The target is a thioesterase domain-containing protein from Alcaligenaceae.

Target sequence: MVALPTRFNERQSLMNSSHLVPDGFAPIFMVEPFTTMIGPIYSKPDGANLFRLGFRVSQEHLNIERVVHGGMLSTVADQAIGVNVAHANNQTNDVLTMHLSVDFISPAVLGDWVEASVSLSKVSGRVRFGNCELRVGDRLVLKASAIFAARVHKDR

Starting minibinder: MKEPKLIRTERVIAKTKKGKEVEIIAEVYKIGDWEAPKFKTLEGKPLNHSLPYWEGDKLKAIIFQ

Backbone model:
Amino acid sequence: MVALPTRFNERQSLMNSSHLVPDGFAPIFMVEPFTTMIGPIYSKPDGANLFRLGFRVSQEHLNIERVVHGGMLSTVADQAIGVNVAHANNQTNDVLTMHLSVDFISPAVLGDWVEASVSLSKVSGRVRFGNCELRVGDRLVLKASAIFAARVHKDR
Amino acid sequence: MKEPKLIRTERVIAKTKKGKEVEIIAEVYKIGDWEAPKFKTLEGKPLNHSLPYWEGDKLKAIIFQ
Repeated sequence: MVALPTRFNERQSLMNSSHLVPDGFAPIFMVEPFTTMIGPIYSKPDGANLFRLGFRVSQEHLNIERVVHGGMLSTVADQAIGVNVAHANNQTNDVLTMHLSVDFISPAVLGDWVEASVSLSKVSGRVRFGNCELRVGDRLVLKASAIFAARVHKDR
Repeated sequence: MKEPKLIRTERVIAKTKKGKEVEIIAEVYKIGDWEAPKFKTLEGKPLNHSLPYWEGDKLKAIIFQ
């Protein structure tokens, strides 16, 4: 890491100290302990109404074959689609995963920057549908589709 | 696992989905080797569905409104 003026120090204080992330990505602090344990996970806007997520592969993400664990990739896919579904409708506070289908296309390895890009199929009503792709650069790592139930916590 | 520790607060600009800009509070927590912000209104109400991003060198958020 090259030390520069105060501006870079502020960005470094919100980033993993061992890694650089691409411009615009900021770390998400979820209240959920699981996401905190596997983090940092980052987000930035991806067009007017979508959010792109990303993470830098670290040792904790690897399986015994030393590629990113399928469970880790699946978790990021679930999170990426879920946050986008939750933000697509101003009536929904939380969503719960009902279905996640994942195709593992190619591996990701230590040091890779993995980005999840999302498209939404149906975001109205109580059942929502979305898809995402995880990529390292231009290389497709994973495709996913998911179905979420929108929770109406206030009416309980 | 490391307990998150509040290390600073700052005022940041957030955008609603309709594009309205509002001022909110970012509480920056340290979690092991990394940091991340949580957001609340100026009155202290948590903004649970906010997402952070950088615009240039400025930390901003998208909030559900």

All the structures and effects described here are computed predictions, judged at the binding interface, rather than measurements.

What does Asp33Pro/Pro37Gln do to the starting binder?

Prediction: The modelled interface deteriorates, and the start remains the working design, the best so far. Binder Pro37 had rested against target Pro27, while binder Asp33 had no steady partner. The mutant has no reliable placement, and either mutation could be responsible, since adding or removing proline changes backbone flexibility.

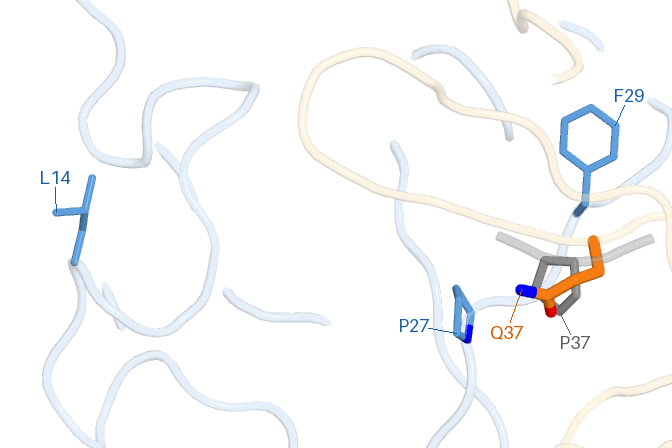
Pro37Gln near target Pro27 and Phe29, with the old side chain gray, the new one orange and target residues blue. The close-ups each come from a single predicted structure, whose polar contacts are dashed; the discussion ignores those that don't recur across predictions.

How does Tyr29Asn/Pro52Val fare?

Prediction: The interface deteriorates sharply, leaving no trustworthy binding position. Binder Tyr29 had lain against target Phe29, and binder Pro52 against target Ala26 and Ile28, with a backbone hydrogen bond to Ser43. Two separate nonpolar contacts are disturbed at once.

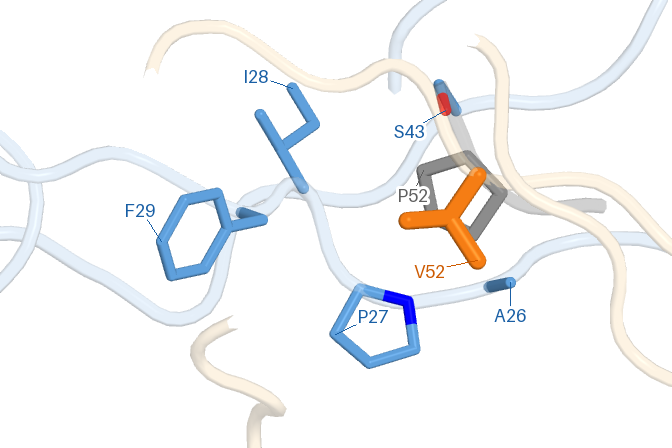
Pro52Val beside target Ala26, Ile28 and Ser43.

What happens with Lys17Tyr?

Prediction: The modelled interface holds level, so the working design stays. In this binder loop, lysine's hydrogen bond to the target's His87 backbone gives way to a tyrosine that bonds to target Asn49 and touches Asn90. The exchange appears even.

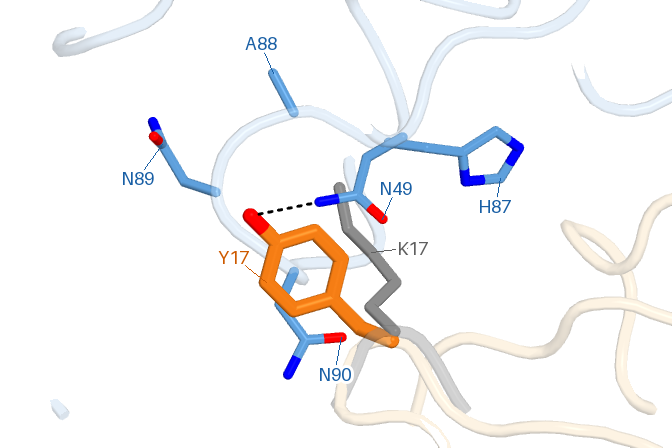
Lys17Tyr near target Asn49, His87 and Asn90.

And Arg8Asn/Ile31Ser?

Prediction: The interface deteriorates. Binder position 8 has no steady contact before or after. Binder Ile31, however, had covered target Phe29, whereas the small, polar serine only grazes target Thr36, making lost nonpolar packing the likelier cause.

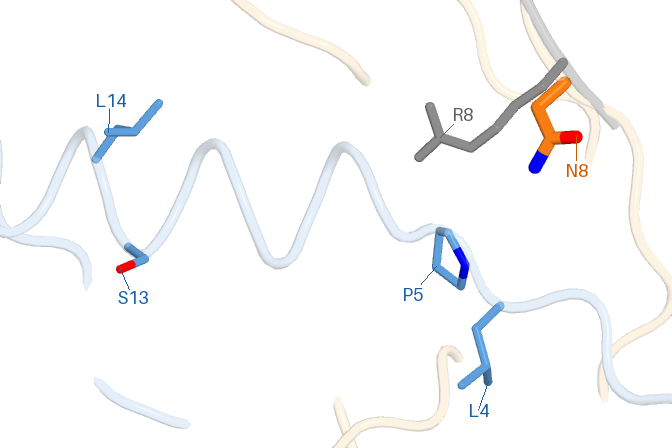
Arg8Asn with target Leu4, Pro5, Ser13 and Leu14.

What comes of Asp57Ala/Leu59Asp?

Prediction: A large deterioration follows, and the binder cannot be placed with confidence. Contacts explain little: binder Asp57 had no regular partner and Leu59 only brushed target Ala26. Aspartate, which generally suits strands poorly, may unsettle the binder's own fold.

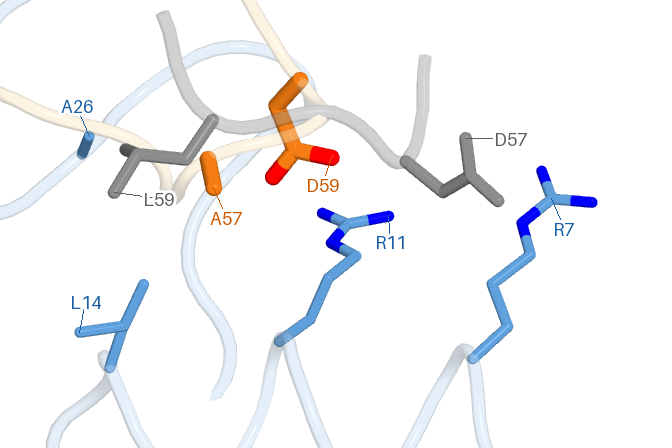
Asp57Ala/Leu59Asp laid onto the earlier pose, near target Arg7, Arg11 and Ala26.

What about Leu51Glu/Ile62Asn?

Prediction: The modelled interface deteriorates severely, with no dependable pose. Binder Leu51 had nestled among target Ile28, Phe51 and His87, and binder Ile62 also met Phe51. Charged and polar replacements are probably costly to bury against this largely nonpolar patch.

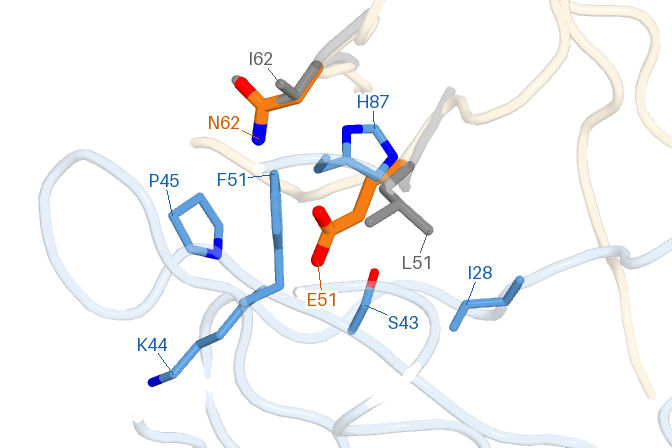
Leu51Glu/Ile62Asn laid onto the earlier pose, near target Ile28, Phe51 and His87.

How does the binder respond to Arg8Lys/His49Phe?

Prediction: The interface is essentially unchanged, and the pair is left behind. Binder position 8 still lacks a stable contact. At binder position 49, phenylalanine loses histidine's contact with target Asp94 but keeps the hydrogen bond to target His87, which comes from the binder's backbone.

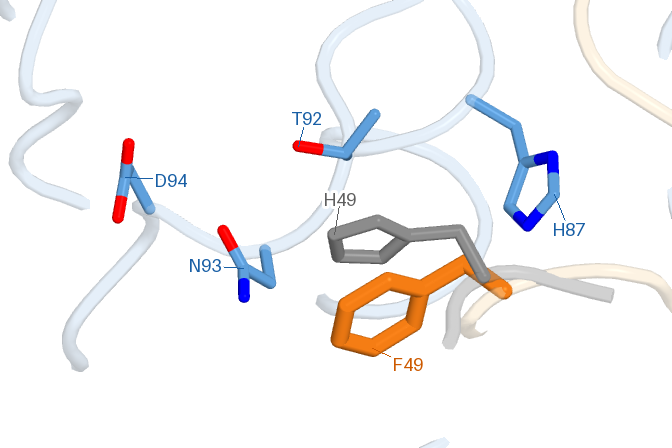
His49Phe beside target His87, Thr92 and Asp94.

Where does Pro4Trp/Ala36Ile lead?

Prediction: The interface deteriorates greatly, and the binder's placement becomes uncertain. Binder Pro4 and Ala36 both touched target Phe29, with Ala36 also against target Pro27. Two larger side chains may overcrowd this spot.

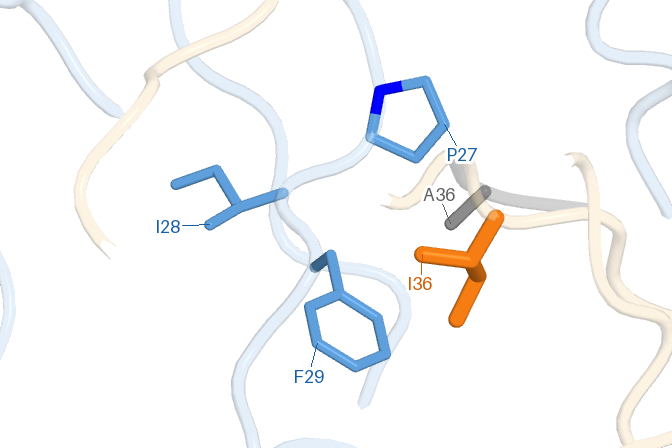
Ala36Ile beside target Pro27, Ile28 and Phe29.

What does Leu51Met do?

Prediction: The modelled interface improves, and this mutant becomes the working design. Where leucine met target Ile28, Phe51 and His87, methionine meets Phe51 and Val83. Binder Phe64 also gains target Phe51, although binder Lys17 loses its bond to target His87. A flexible, unbranched chain seems to fit better here while staying nonpolar.

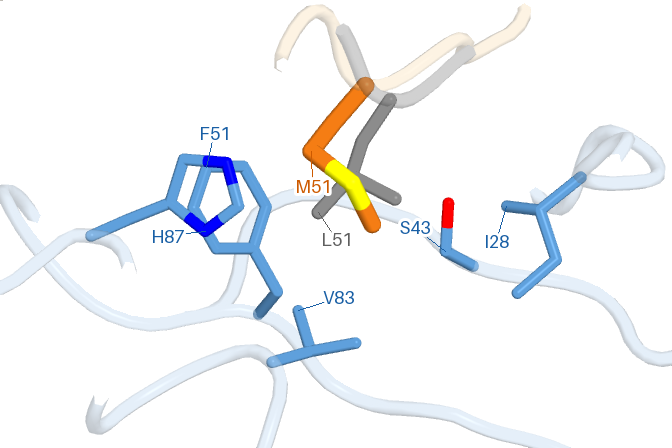
Leu51Met among target Ile28, Phe51, Val83 and His87.

How does Trp34Glu/Ile62Thr turn out?

Prediction: The interface deteriorates markedly and the binder shifts. Binder Trp34 had spanned target Thr36, Gly39 and Pro40, but glutamate reaches only Pro40. Binder Thr62 still touches target Phe51, while binder Phe64 loses it. New contacts from binder Lys17 and Met51 apparently cannot offset the reduced nonpolar cover.

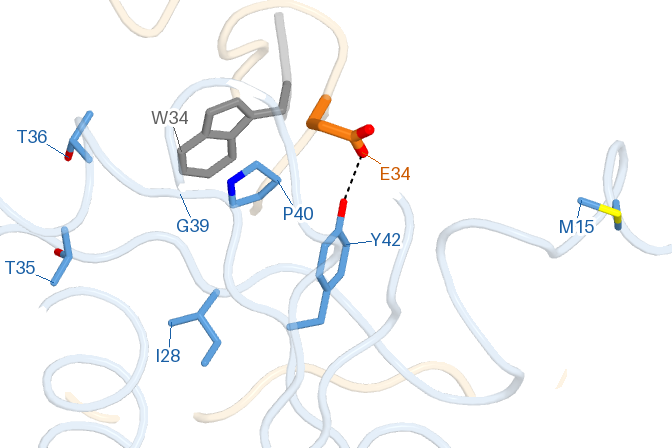
Trp34Glu near target Thr36, Gly39 and Pro40.

What follows from Ala36His?

Prediction: The deterioration is large, and no convincing pose emerges. The methyl group of binder Ala36 had sat against target Pro27 and Phe29. This single mutation suggests that a bigger, polar ring fits poorly there.

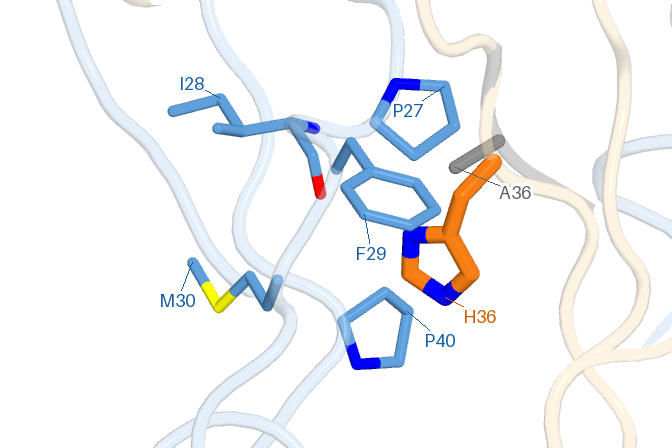
Ala36His near target Pro27, Phe29 and Pro40.

And Asp33Ser/Asp57Glu?

Prediction: The modelled interface deteriorates. Neither binder aspartate had a steady partner, nor does the serine. Glu57 gains a salt bridge to target Arg7, and binder Met51 picks up target Ile28, so the contacts do not explain the decline.

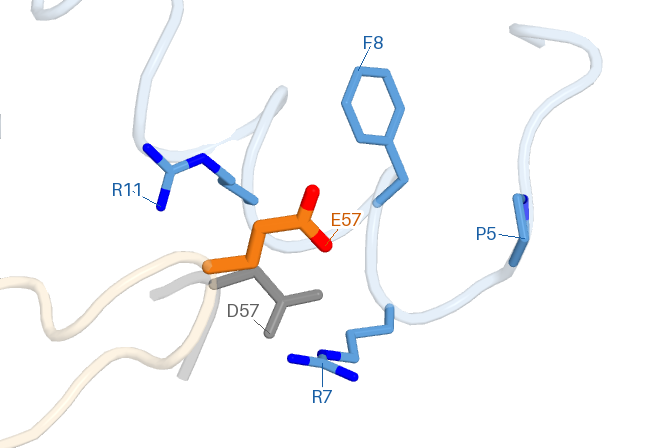
Asp57Glu near target Arg7, Phe8 and Arg11.

What is the effect of Lys17Arg/Trp54Lys?

Prediction: The interface improves, and both mutations join the working design. Binder Lys17 had been hydrogen bonding to target Asn49. Arginine, with more donor groups, keeps that bond and adds the backbones of target Asn49 and His87. Binder Lys54 gives up tryptophan's contact with target Ala26 but retains the backbone pairing with Gly24. The arginine network is a plausible cause, though neither mutation is tried alone.

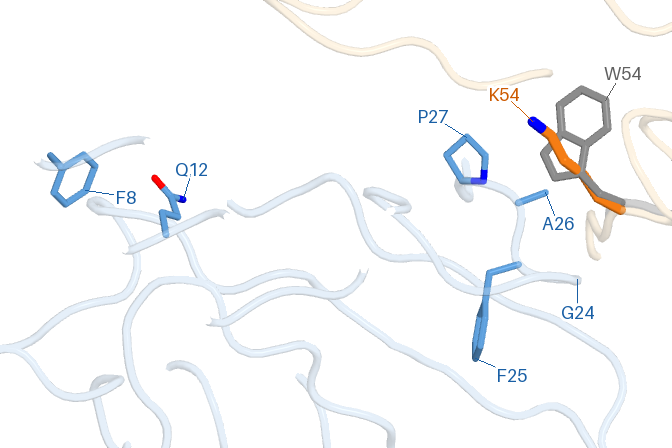
Trp54Lys beside target Gly24, Phe25 and Ala26.

How does Glu35Ala/Phe64Tyr compare?

Prediction: The interface deteriorates steeply, and the pose moves. Binder position 35 skims target Pro27 either way. Binder Tyr64 hydrogen bonds to target His87 and reaches Asn90 and Gln91, but leaves the Phe51 that phenylalanine had touched. Binder Ile62 loses target Phe51 too, and binder Arg17 its bond to His87. The added hydroxyl may favor a poorer arrangement despite new contacts elsewhere, though Glu35Ala could contribute.

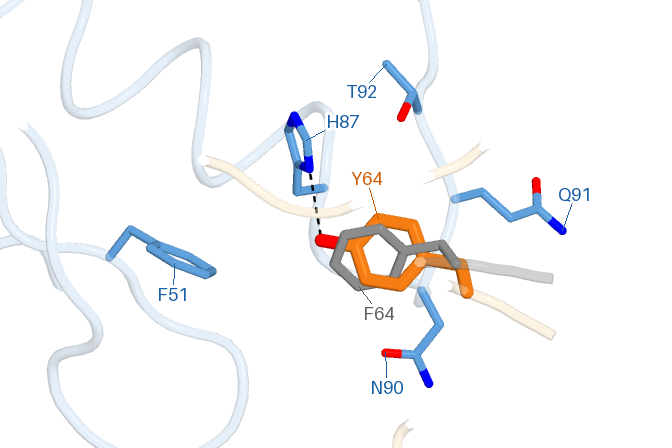
Phe64Tyr near target Phe51, His87 and Asn90, with the old binder laid onto the new pose.

What happens with Ala36Trp?

Prediction: The modelled interface deteriorates heavily. Tryptophan keeps alanine's contacts with target Pro27 and Phe29 and adds Pro40, but binder Pro4 and Ile31 both lose Phe29. Along with the isoleucine and histidine results, this suggests that bulk here crowds out useful neighbors.

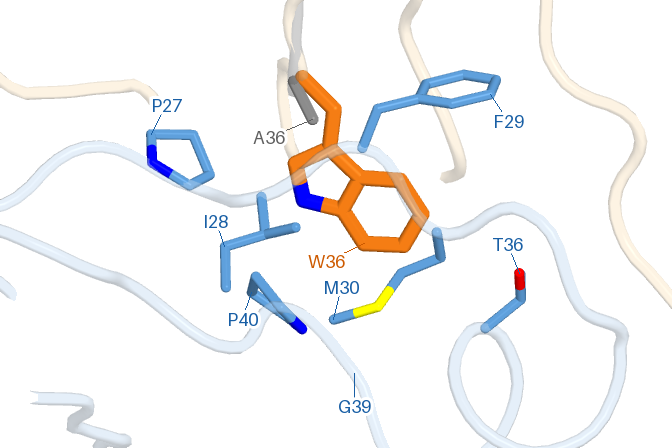
Ala36Trp among target Pro27, Phe29 and Pro40.

What about Met1Phe/Pro37Ala?

Prediction: The modelled interface improves, and the working design takes on both mutations. Binder Met1 had touched target Met37, whereas phenylalanine lies against Pro33 and Thr36 on a target helix. Binder Ala37 trades proline's contact with target Pro27 for a light touch on Phe29, and binder Phe64 gains target Thr92. The aromatic ring may cover the helix better, but its share cannot be isolated.

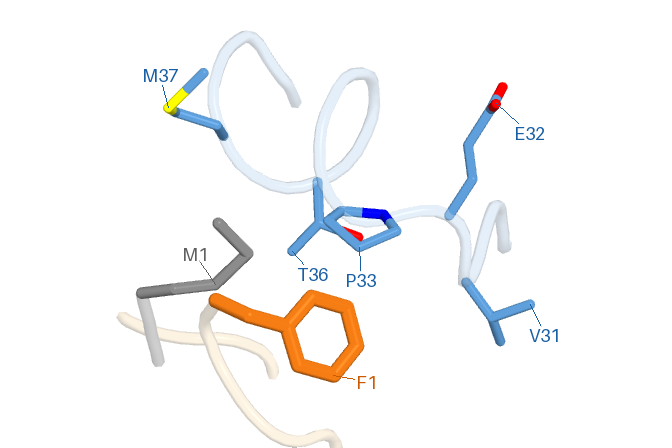
Met1Phe near target Pro33, Thr36 and Met37.

What does Phe64Asn change?

Prediction: The interface neither improves nor deteriorates appreciably, so Phe64 stays. The binder's ring had met target Phe51, His87 and Thr92. Asparagine touches His87 and Asn90 and hydrogen bonds to the His87 backbone, while binder Arg17 loses its bonds to target Asn49. Gains and losses seem to balance.

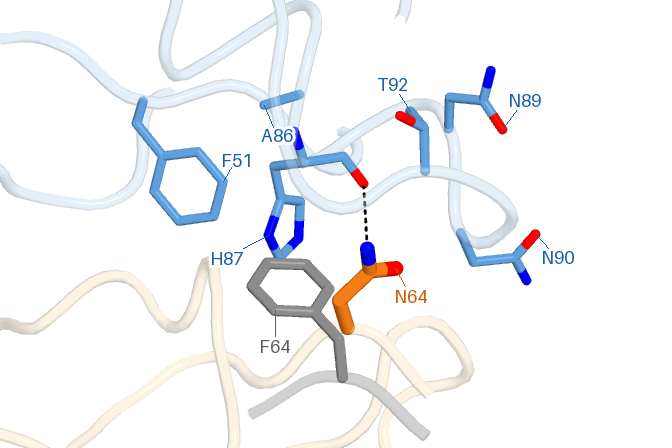
Phe64Asn near target Phe51, His87 and Asn90.

And the combination Arg8Lys/Phe64Asn?

Prediction: The modelled interface stays about level, and the working design stands. Binder position 8 remains without a regular partner. Binder Asn64 now bonds to the backbones of target Asn89 and Gln91, and binder Arg17 swaps target Asn49 for the Ala88 backbone. This edge seems to accept several polar arrangements.

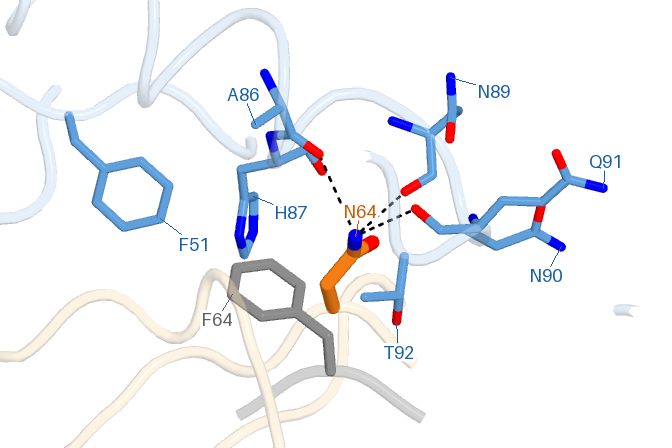
Phe64Asn near target His87, Asn89 and Gln91.

How does Lys38Glu/Tyr53Trp fare?

Prediction: The interface deteriorates drastically, with no credible placement. Binder Lys38 had leaned on target Phe29, and binder Tyr53 on target Lys44 and Pro45. Glutamate's shorter, negative chain may suit the Phe29 ring poorly, or tryptophan may be too large for its spot.

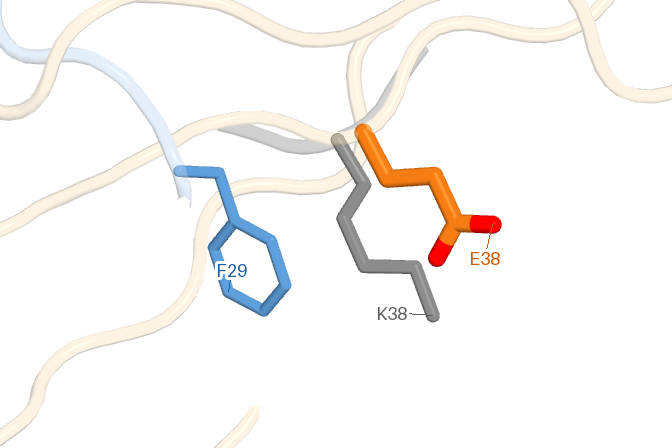
Lys38Glu laid onto the earlier pose, beside target Phe29.

The best design overall carries Met1Phe/Lys17Arg/Pro37Ala/Leu51Met/Trp54Lys, and its modelled interface is confidently predicted and greatly improved over the start.

Final sequence: FKEPKLIRTERVIAKTRKGKEVEIIAEVYKIGDWEAAKFKTLEGKPLNHSMPYKEGDKLKAIIFQ

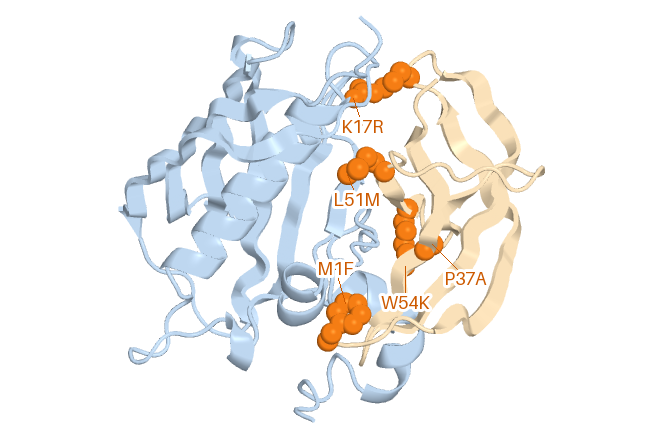
The final complex, with the target pale blue, the binder pale orange and the side chains that differ from the start as orange spheres.

The predictions favor close cover of two nonpolar patches on this target. Around target Phe29, they favor a small Ala36 on the binder, surrounded by Pro4, Tyr29, Ile31 and the long chain of Lys38, with binder Phe1 and Trp34 extending across target Pro33, Thr36 and Pro40. Around target Phe51 and Val83, they favor flexible, nonpolar methionine at binder position 51, supported by Ile62. Binder Pro52 and Tyr53 pack alongside, against target Ile28 and Pro45 respectively.

At the edges, the favored design uses binder Arg17 to hydrogen bond to target Asn49 and His87. Binder positions 49 and 54 bond through their backbones and allow some side-chain change, while position 64 accepts phenylalanine or asparagine.

The clearest thing to avoid is bulk at binder position 36. Evidence from paired mutations also argues against polar replacements at binder positions 29, 31, 34, 51 and 62, and against tyrosine at 64. An extra salt bridge or hydrogen bond is no guarantee of a better modelled interface.